Shaping a nanobody against a TIGR03757 family protein

A lone phenylalanine sits among the leucines, isoleucines and charged side chains of a largely helical surface on our target, a TIGR03757 family integrating conjugative element protein from Betaproteobacteria. The binder is a nanobody, a single antibody domain whose framework supports the loops CDR1, CDR2 and CDR3.

The target sequence is: MLMHKPTTESNRQLARARRMPWLAGWILAASVHAQPASTDLYRGITKVEVFANSAMVITGGEPLRYQLAIYRLDALKNVEAAINQRLPKTEAAARAYFQANQAEIKKQITPHVLSAANGIALARHYKIDRLPAIVVDGANVIYGVPDVPQALALVQQHRAAAAKR

The starting nanobody is: EVQLVESGGGVVQPGGSLRLSCAASGFTLDEYFLYWYRQAAGIERELIAAILTSGFTLYVDSVKGRFTISRDNSENTMYLQMNSLRAEDTGLYYCATDNPGRGPFDFDYWGQGTLVTVSS

Predicted structure:
């Protein structure tokens, strides 16, 4: 992952010990201001779209906090492979199996086909060129980060930096 | 070189029919999943129909019963028969295939599309 480094603590903590000498002739100074707390992680986040292949472990999604969609772009090939493993070995028996089970097979695979196909269309719209990718609010794209909270932290850091400019 | 070329779009009255064609070159259609997408103005492309290598067909609810996807392996061409057309079916129609080359991002064939206009 190549992002600009997080800002170091530039304004933080009382680094210097304060003393109250009997002469009291100097002013001790230094204040530390904390960086935004982790509870700001979800501030302004409404939609998170994850693009991945089936082998990638995506962690930390919070669908109660924002709209979450996870698109497995290789799902169609996995569905077809699973069907082929279940087929009888002869063409006639395979055709009979499909005829007997067509409605159930369609019911099981339709959500996966629709999700994968829509995910591919969205990935092209966002110009996604590597996986994993996390798109936040249709605007910020984070590559190479499979942990959603980590991706959101990077987005919040970027937004905070942009607000100060 | 892999190519998909859509044709057969046009202007039709509500209730009318059109048949779209998607001619393929550089690969054999029956080895890949095939898709029809449509894009109405101001909306992202949406999947409307698919045909799997096994021959299974899938449709979104809005077109089920009205549209039929098929393929003709001797012509290396996929078709979308559209019946009982409605105003909301107006849009650019694209054919696509899962990647005959590599990876999920080598999905090159949305073509230029063929325009379907359903005018009242």

Every structure and every effect on binding here is computed from a prediction of the interface, and none is measured. Residues are numbered sequentially along each chain, without an antibody numbering scheme. Each round makes one swap in the incumbent, the best design so far, and the swap is carried forward only if it improves on that design. At the outset, the nanobody has no reliably predicted position on the target.

In round 1, swapping in A50R in the binder's CDR2 is predicted to leave the nanobody a weaker binder. A small methyl side chain gives way to a long, positively charged one, which needs much more room and usually water or a polar partner. Neither version settles into a trustworthy position, however, so no contact can explain the loss. A50 stays.

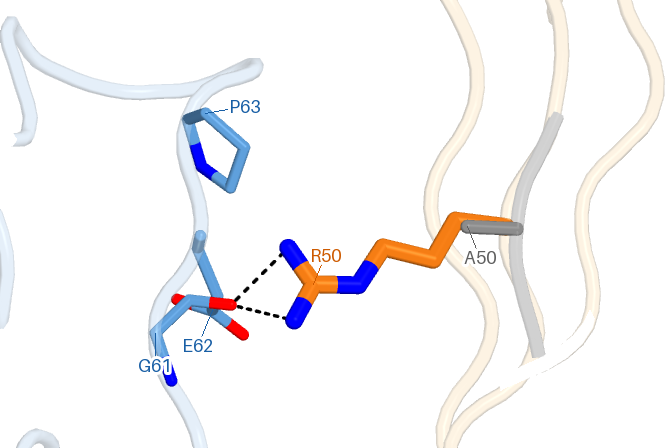
The binder's A50R swap is shown near target G61, E62 and P63, with the old binder laid onto the new pose, the old side chain gray, the new one orange and target residues blue. The close-ups each come from a single predicted structure, whose polar contacts are dashed; the text goes by what most predictions agree on, which may be fewer bonds.

Carrying F56Y in the binder's CDR2, the modelled complex of round 2 appears less stable than the incumbent's. Tyrosine keeps the aromatic ring and adds a hydroxyl, a group that can be costly to bury without a hydrogen-bond partner. That is only a possibility here, because the placement is uncertain both before and after the swap. The starting design remains the incumbent.

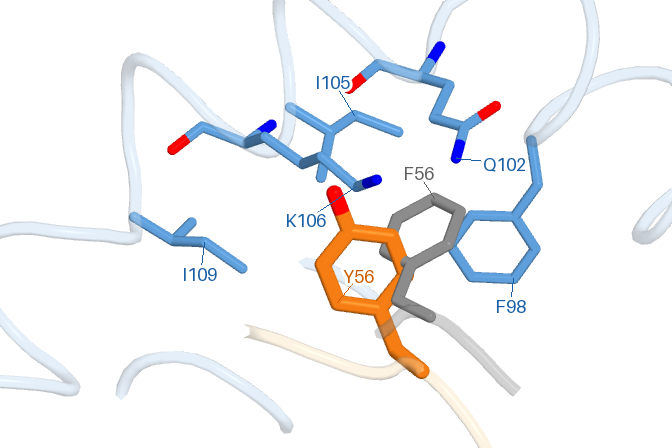
The binder's F56Y swap is shown with target F98, Q102, I105, K106 and I109.

Round 3 scores F105L in the binder's CDR3, and the prediction suggests better binding. With phenylalanine there is no dependable picture of the complex. With leucine there is one, and L105 nestles against a target loop made of I128, D129, R130 and L131.

Leucine remains hydrophobic but trades a flat ring for a smaller, branched shape, which plausibly fits better among the loop's aliphatic side chains and the carbon portions of its charged ones. Without old contacts to compare, we cannot say that the ring clashes. F105L is carried forward.

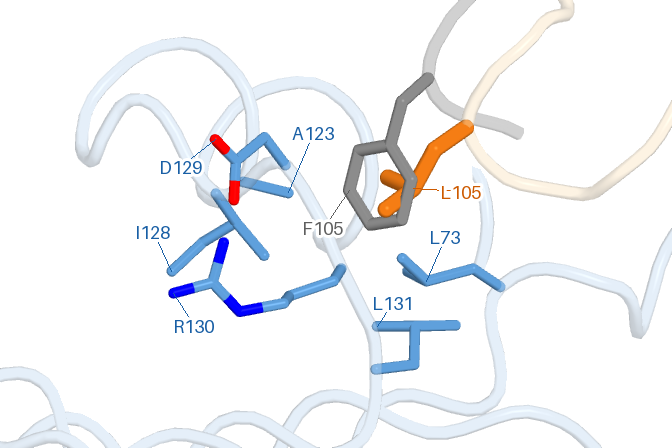
The binder's F105L swap is shown with target L73, A123, I128, D129, R130 and L131.

The F33Y variant of round 4, altered in the binder's CDR1, is expected to show far stronger binding than the incumbent. F33 already rests against target L76 and E80, about a turn apart on a helix. Y33 preserves that packing and adds a hydrogen bond to E80. Nearby in CDR2, binder L52 now meets target L76, and binder L58 meets target K106 and I109.

Tyrosine seems to suit this mixed patch because its ring covers the leucine while its hydroxyl can donate to the glutamate. The closer CDR2 packing may account for part of the large gain too. F33Y joins F105L in the incumbent.

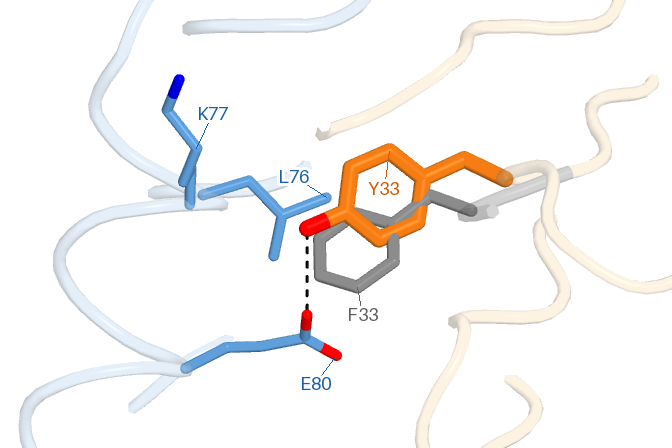
The binder's F33Y swap is shown with target L76, K77 and E80.

Swapped into the incumbent in round 5, S54N in CDR2 does not appreciably alter predicted binding. Binder S54 forms a hydrogen bond to target E80, whereas the longer asparagine only grazes target E80 and F98. Losing that bond has little apparent cost, which suggests that it contributes little. With no gain to keep, serine stays.

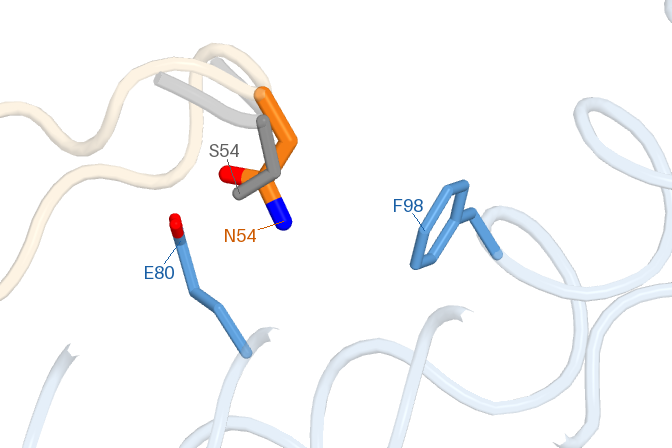
The binder's S54N swap is shown with target E80 and F98.

In round 6, T57V, applied to the binder's CDR2, yields a design computed to be roughly equivalent to the incumbent. Valine has nearly the shape of threonine, with a methyl in place of the hydroxyl. A backbone hydrogen bond from this position to target K106 fades to a glancing contact, and binder L58 loses its packing against target I109. Neither loss noticeably changes the outcome, and T57 is retained.

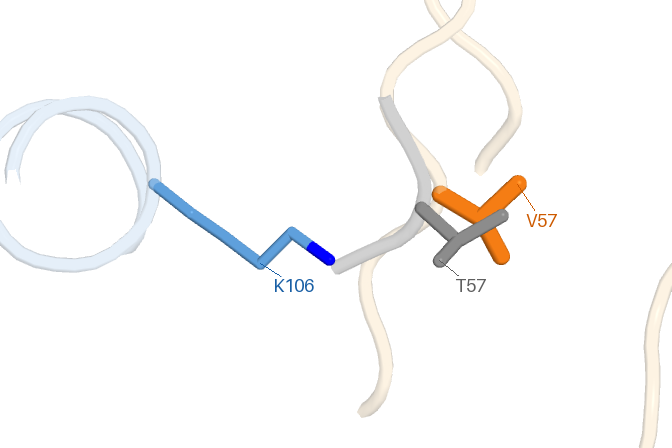
The binder's T57V swap is shown with target K106.

Scoring R102L in the binder's CDR3 for round 7 suggests essentially unchanged binding in the modelled complex. Arginine only brushes target K77, and leucine does the same. Removing a positive charge near a lysine might sound helpful, but the two are probably too loosely associated for it to matter. The incumbent keeps R102.

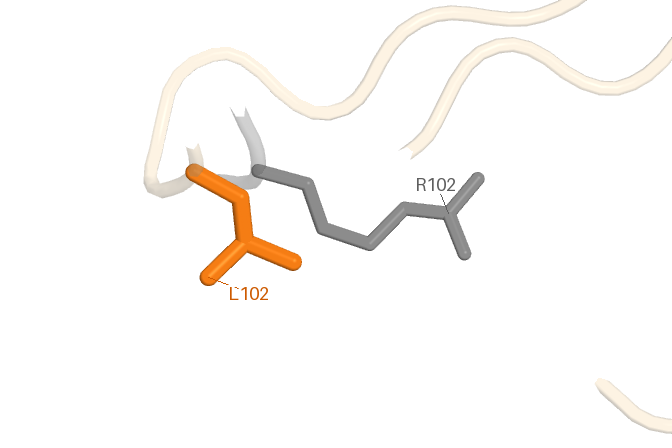
The binder's R102L swap is shown, with no target residue close enough to be drawn.

Round 8 brings D98Q in the binder's CDR3, a variant predicted to bind more strongly than the incumbent. D98 makes only faint contact with target I120, and Q98 makes similarly faint contact with target L73 and I120. Such light touches do not explain the gain on their own. One reasonable inference is that a neutral amide is easier to hold beside these hydrophobic residues than a carboxylate, which strongly prefers water. D98Q is carried forward alongside F33Y and F105L.

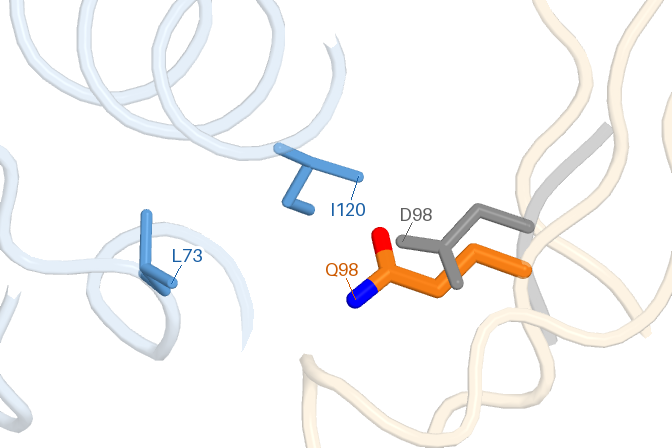
The binder's D98Q swap is shown with target L73 and I120.

Swapped into this updated incumbent in round 9, S54N leaves predicted binding about where it is. In this background binder S54 merely skims target E80, while N54 makes a backbone hydrogen bond to it. Elsewhere, the salt bridge between binder framework residue E44 and target K47 disappears. The same swap thus loses a hydrogen bond in round 5 and gains one here, with no clear effect either time. S54 stays.

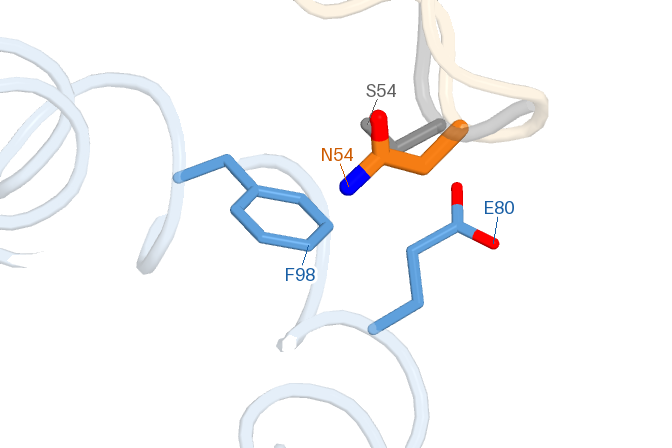
The binder's S54N swap is shown beside target E80 and F98.

In round 10, L58F, applied to the binder's CDR2, yields a looser binder in the prediction. L58 lies along a helical stretch of the target, against K106, I109 and V113. Phenylalanine keeps I109 and V113 but exchanges K106 for T110. Binder E44 also loses both its salt bridge to target K47 and its unfavorable closeness to target E49.

The larger, rigid ring may seat less well along the helix and shift the nanobody. The salt bridge alone is an unlikely explanation, since it also vanishes without penalty in round 9. L58 is kept.

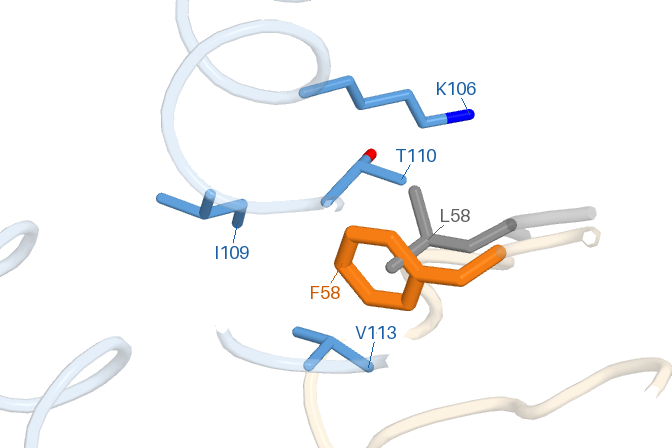
The binder's L58F swap is shown with target K106, I109, T110 and V113.

Swapping in L29I in the binder's CDR1 for round 11 is expected to leave the nanobody about as good a binder as before. Neither leucine nor its isomer makes any lasting contact with the target, so the change in branching has nothing to act on directly. Belonging to a CDR does not by itself put a residue in the interface. L29 remains.

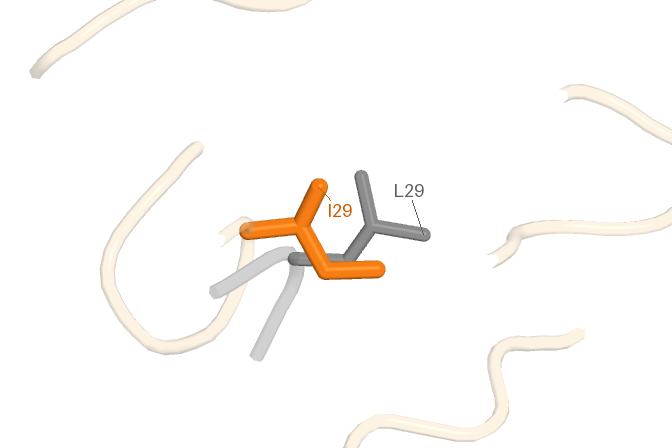
The binder's L29I swap is shown, with no target residue near enough to appear.

Carrying L58T in the binder's CDR2, the computed complex of round 12 appears less stable than the incumbent's. Threonine keeps contact with target V113 and forms a hydrogen bond to T110, but gives up leucine's packing against K106 and I109. Binder Y33, L47 and L52 gain contacts with target K77, V113 and I109, respectively, while binder E44 again parts from target K47 and E49.

The new contacts evidently do not compensate. Since a larger aromatic residue and a smaller polar one both fare worse, position 58 seems to favor leucine's particular reach and hydrophobic shape. The incumbent is unchanged.

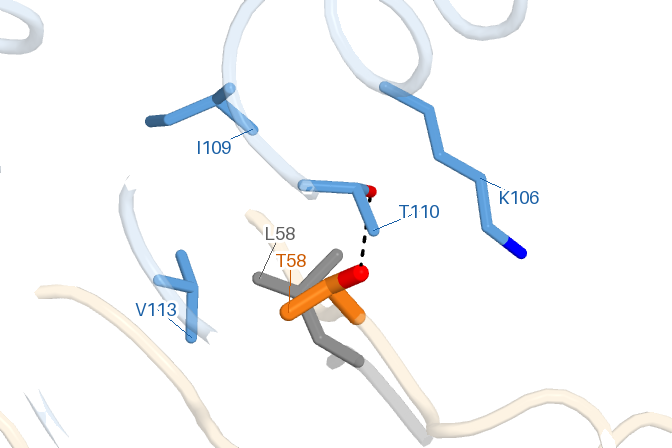
The binder's L58T swap is shown with target K106, I109, T110 and V113.

Round 13 scores Y33N in the binder's CDR1, and the prediction points to poorer binding. Tyrosine's packing against target L76 and E80 and its hydrogen bond to E80 give way to a marginal touch on L76. Binder T53 loses its own hydrogen bond to E80 as well. Asparagine can donate hydrogen bonds, but it is probably too short to reach the glutamate, and it has no ring to cover the leucine. Read with round 4, this suggests that both ring and hydroxyl matter. Y33 stays.

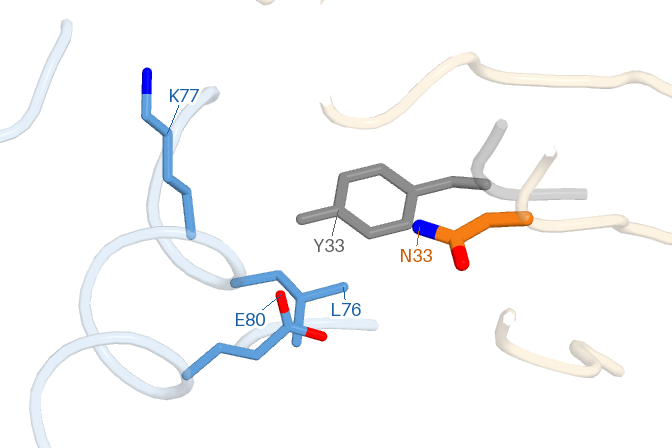
The binder's Y33N swap is shown with target L76, K77 and E80.

The F56W variant of round 14, altered in the binder's CDR2, is expected to bind on par with the incumbent. Phenylalanine sits against target F98, Q102, I105, K106 and I109, and tryptophan contacts exactly the same residues. The patch apparently has room for a larger ring but offers it no new partner. F56 is retained.

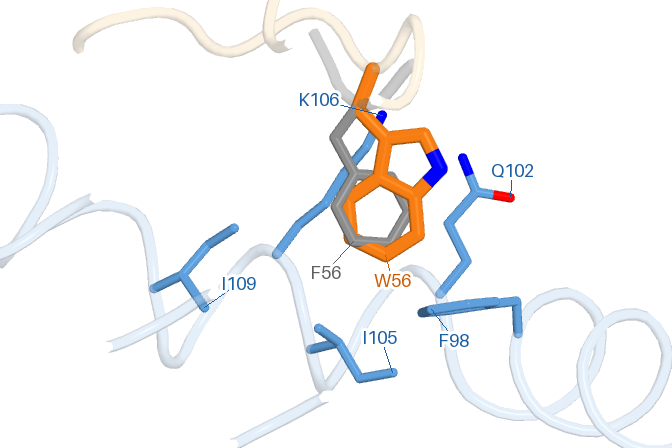
The binder's F56W swap is shown with target F98, Q102, I105, K106 and I109.

Swapped into the incumbent in round 15, S54H in CDR2 makes no clear difference to predicted binding. Serine's slight contact with target E80 is replaced by histidine packing against target F98. Meanwhile binder F56 loses contact with F98, binder Y35 leaves target A117, and binder T53 loses its hydrogen bond to target E80. The gain and losses may cancel, or each may be small. S54 stays.

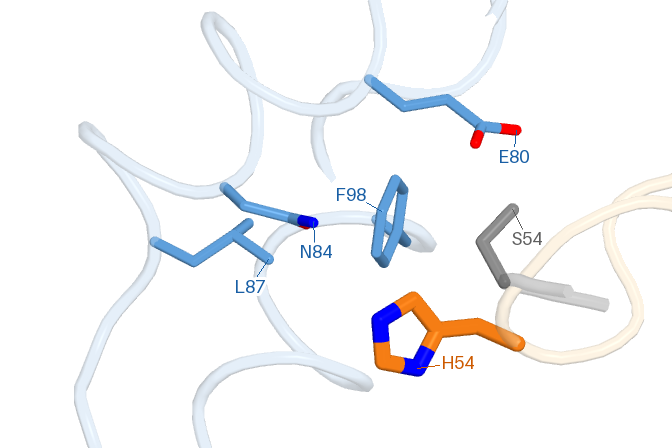
The binder's S54H swap is shown with target E80, N84, L87 and F98.

The best design overall is the incumbent from round 8, which carries F33Y, D98Q and F105L. Its predicted binding is far better than that of the starting nanobody, although confidence in its interface is only moderate.

Its sequence is: EVQLVESGGGVVQPGGSLRLSCAASGFTLDEYYLYWYRQAAGIERELIAAILTSGFTLYVDSVKGRFTISRDNSENTMYLQMNSLRAEDTGLYYCATQNPGRGPLDFDYWGQGTLVTVSS

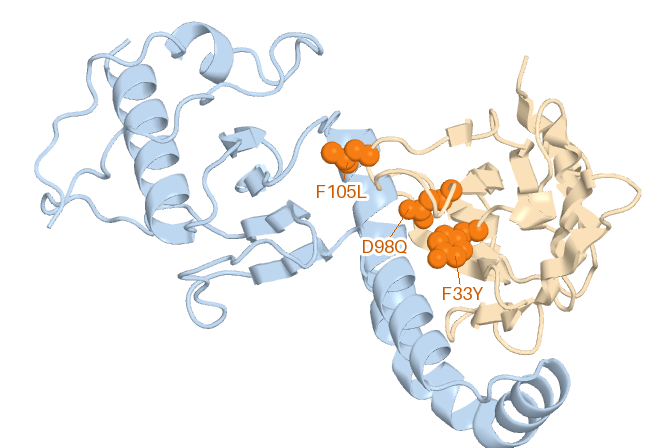
The whole final complex is shown with the target pale blue, the binder pale orange and the side chains that differ from the start as orange spheres.

Against this target, the predictions favor well-fitted hydrophobic packing, with polar groups placed where they have a partner. On the binder, that means tyrosine at 33 to cover target L76 and bond to E80, leucine at 105 against target L73 and the loop from D129 to L131, and leucine at 58 along target K106, I109 and V113. Binder position 56 accepts phenylalanine or tryptophan beside target F98, and binder position 98 does better with neutral glutamine than with aspartate. The binder's framework extends the interface, with Y37, L47, V60 and W110 meeting the helical stretch from target L114 to R124, though no swap tests these residues.

The predictions argue against asparagine at binder position 33 and phenylalanine or threonine at 58. They also disfavor arginine at 50 and tyrosine at 56, although both are tried only in the poorly placed starting design. The swaps tried at 29, 54, 57 and 102 make little difference, so the predicted priorities lie with the side chains that fit closely against the target and with keeping charge away from target L73 and I120.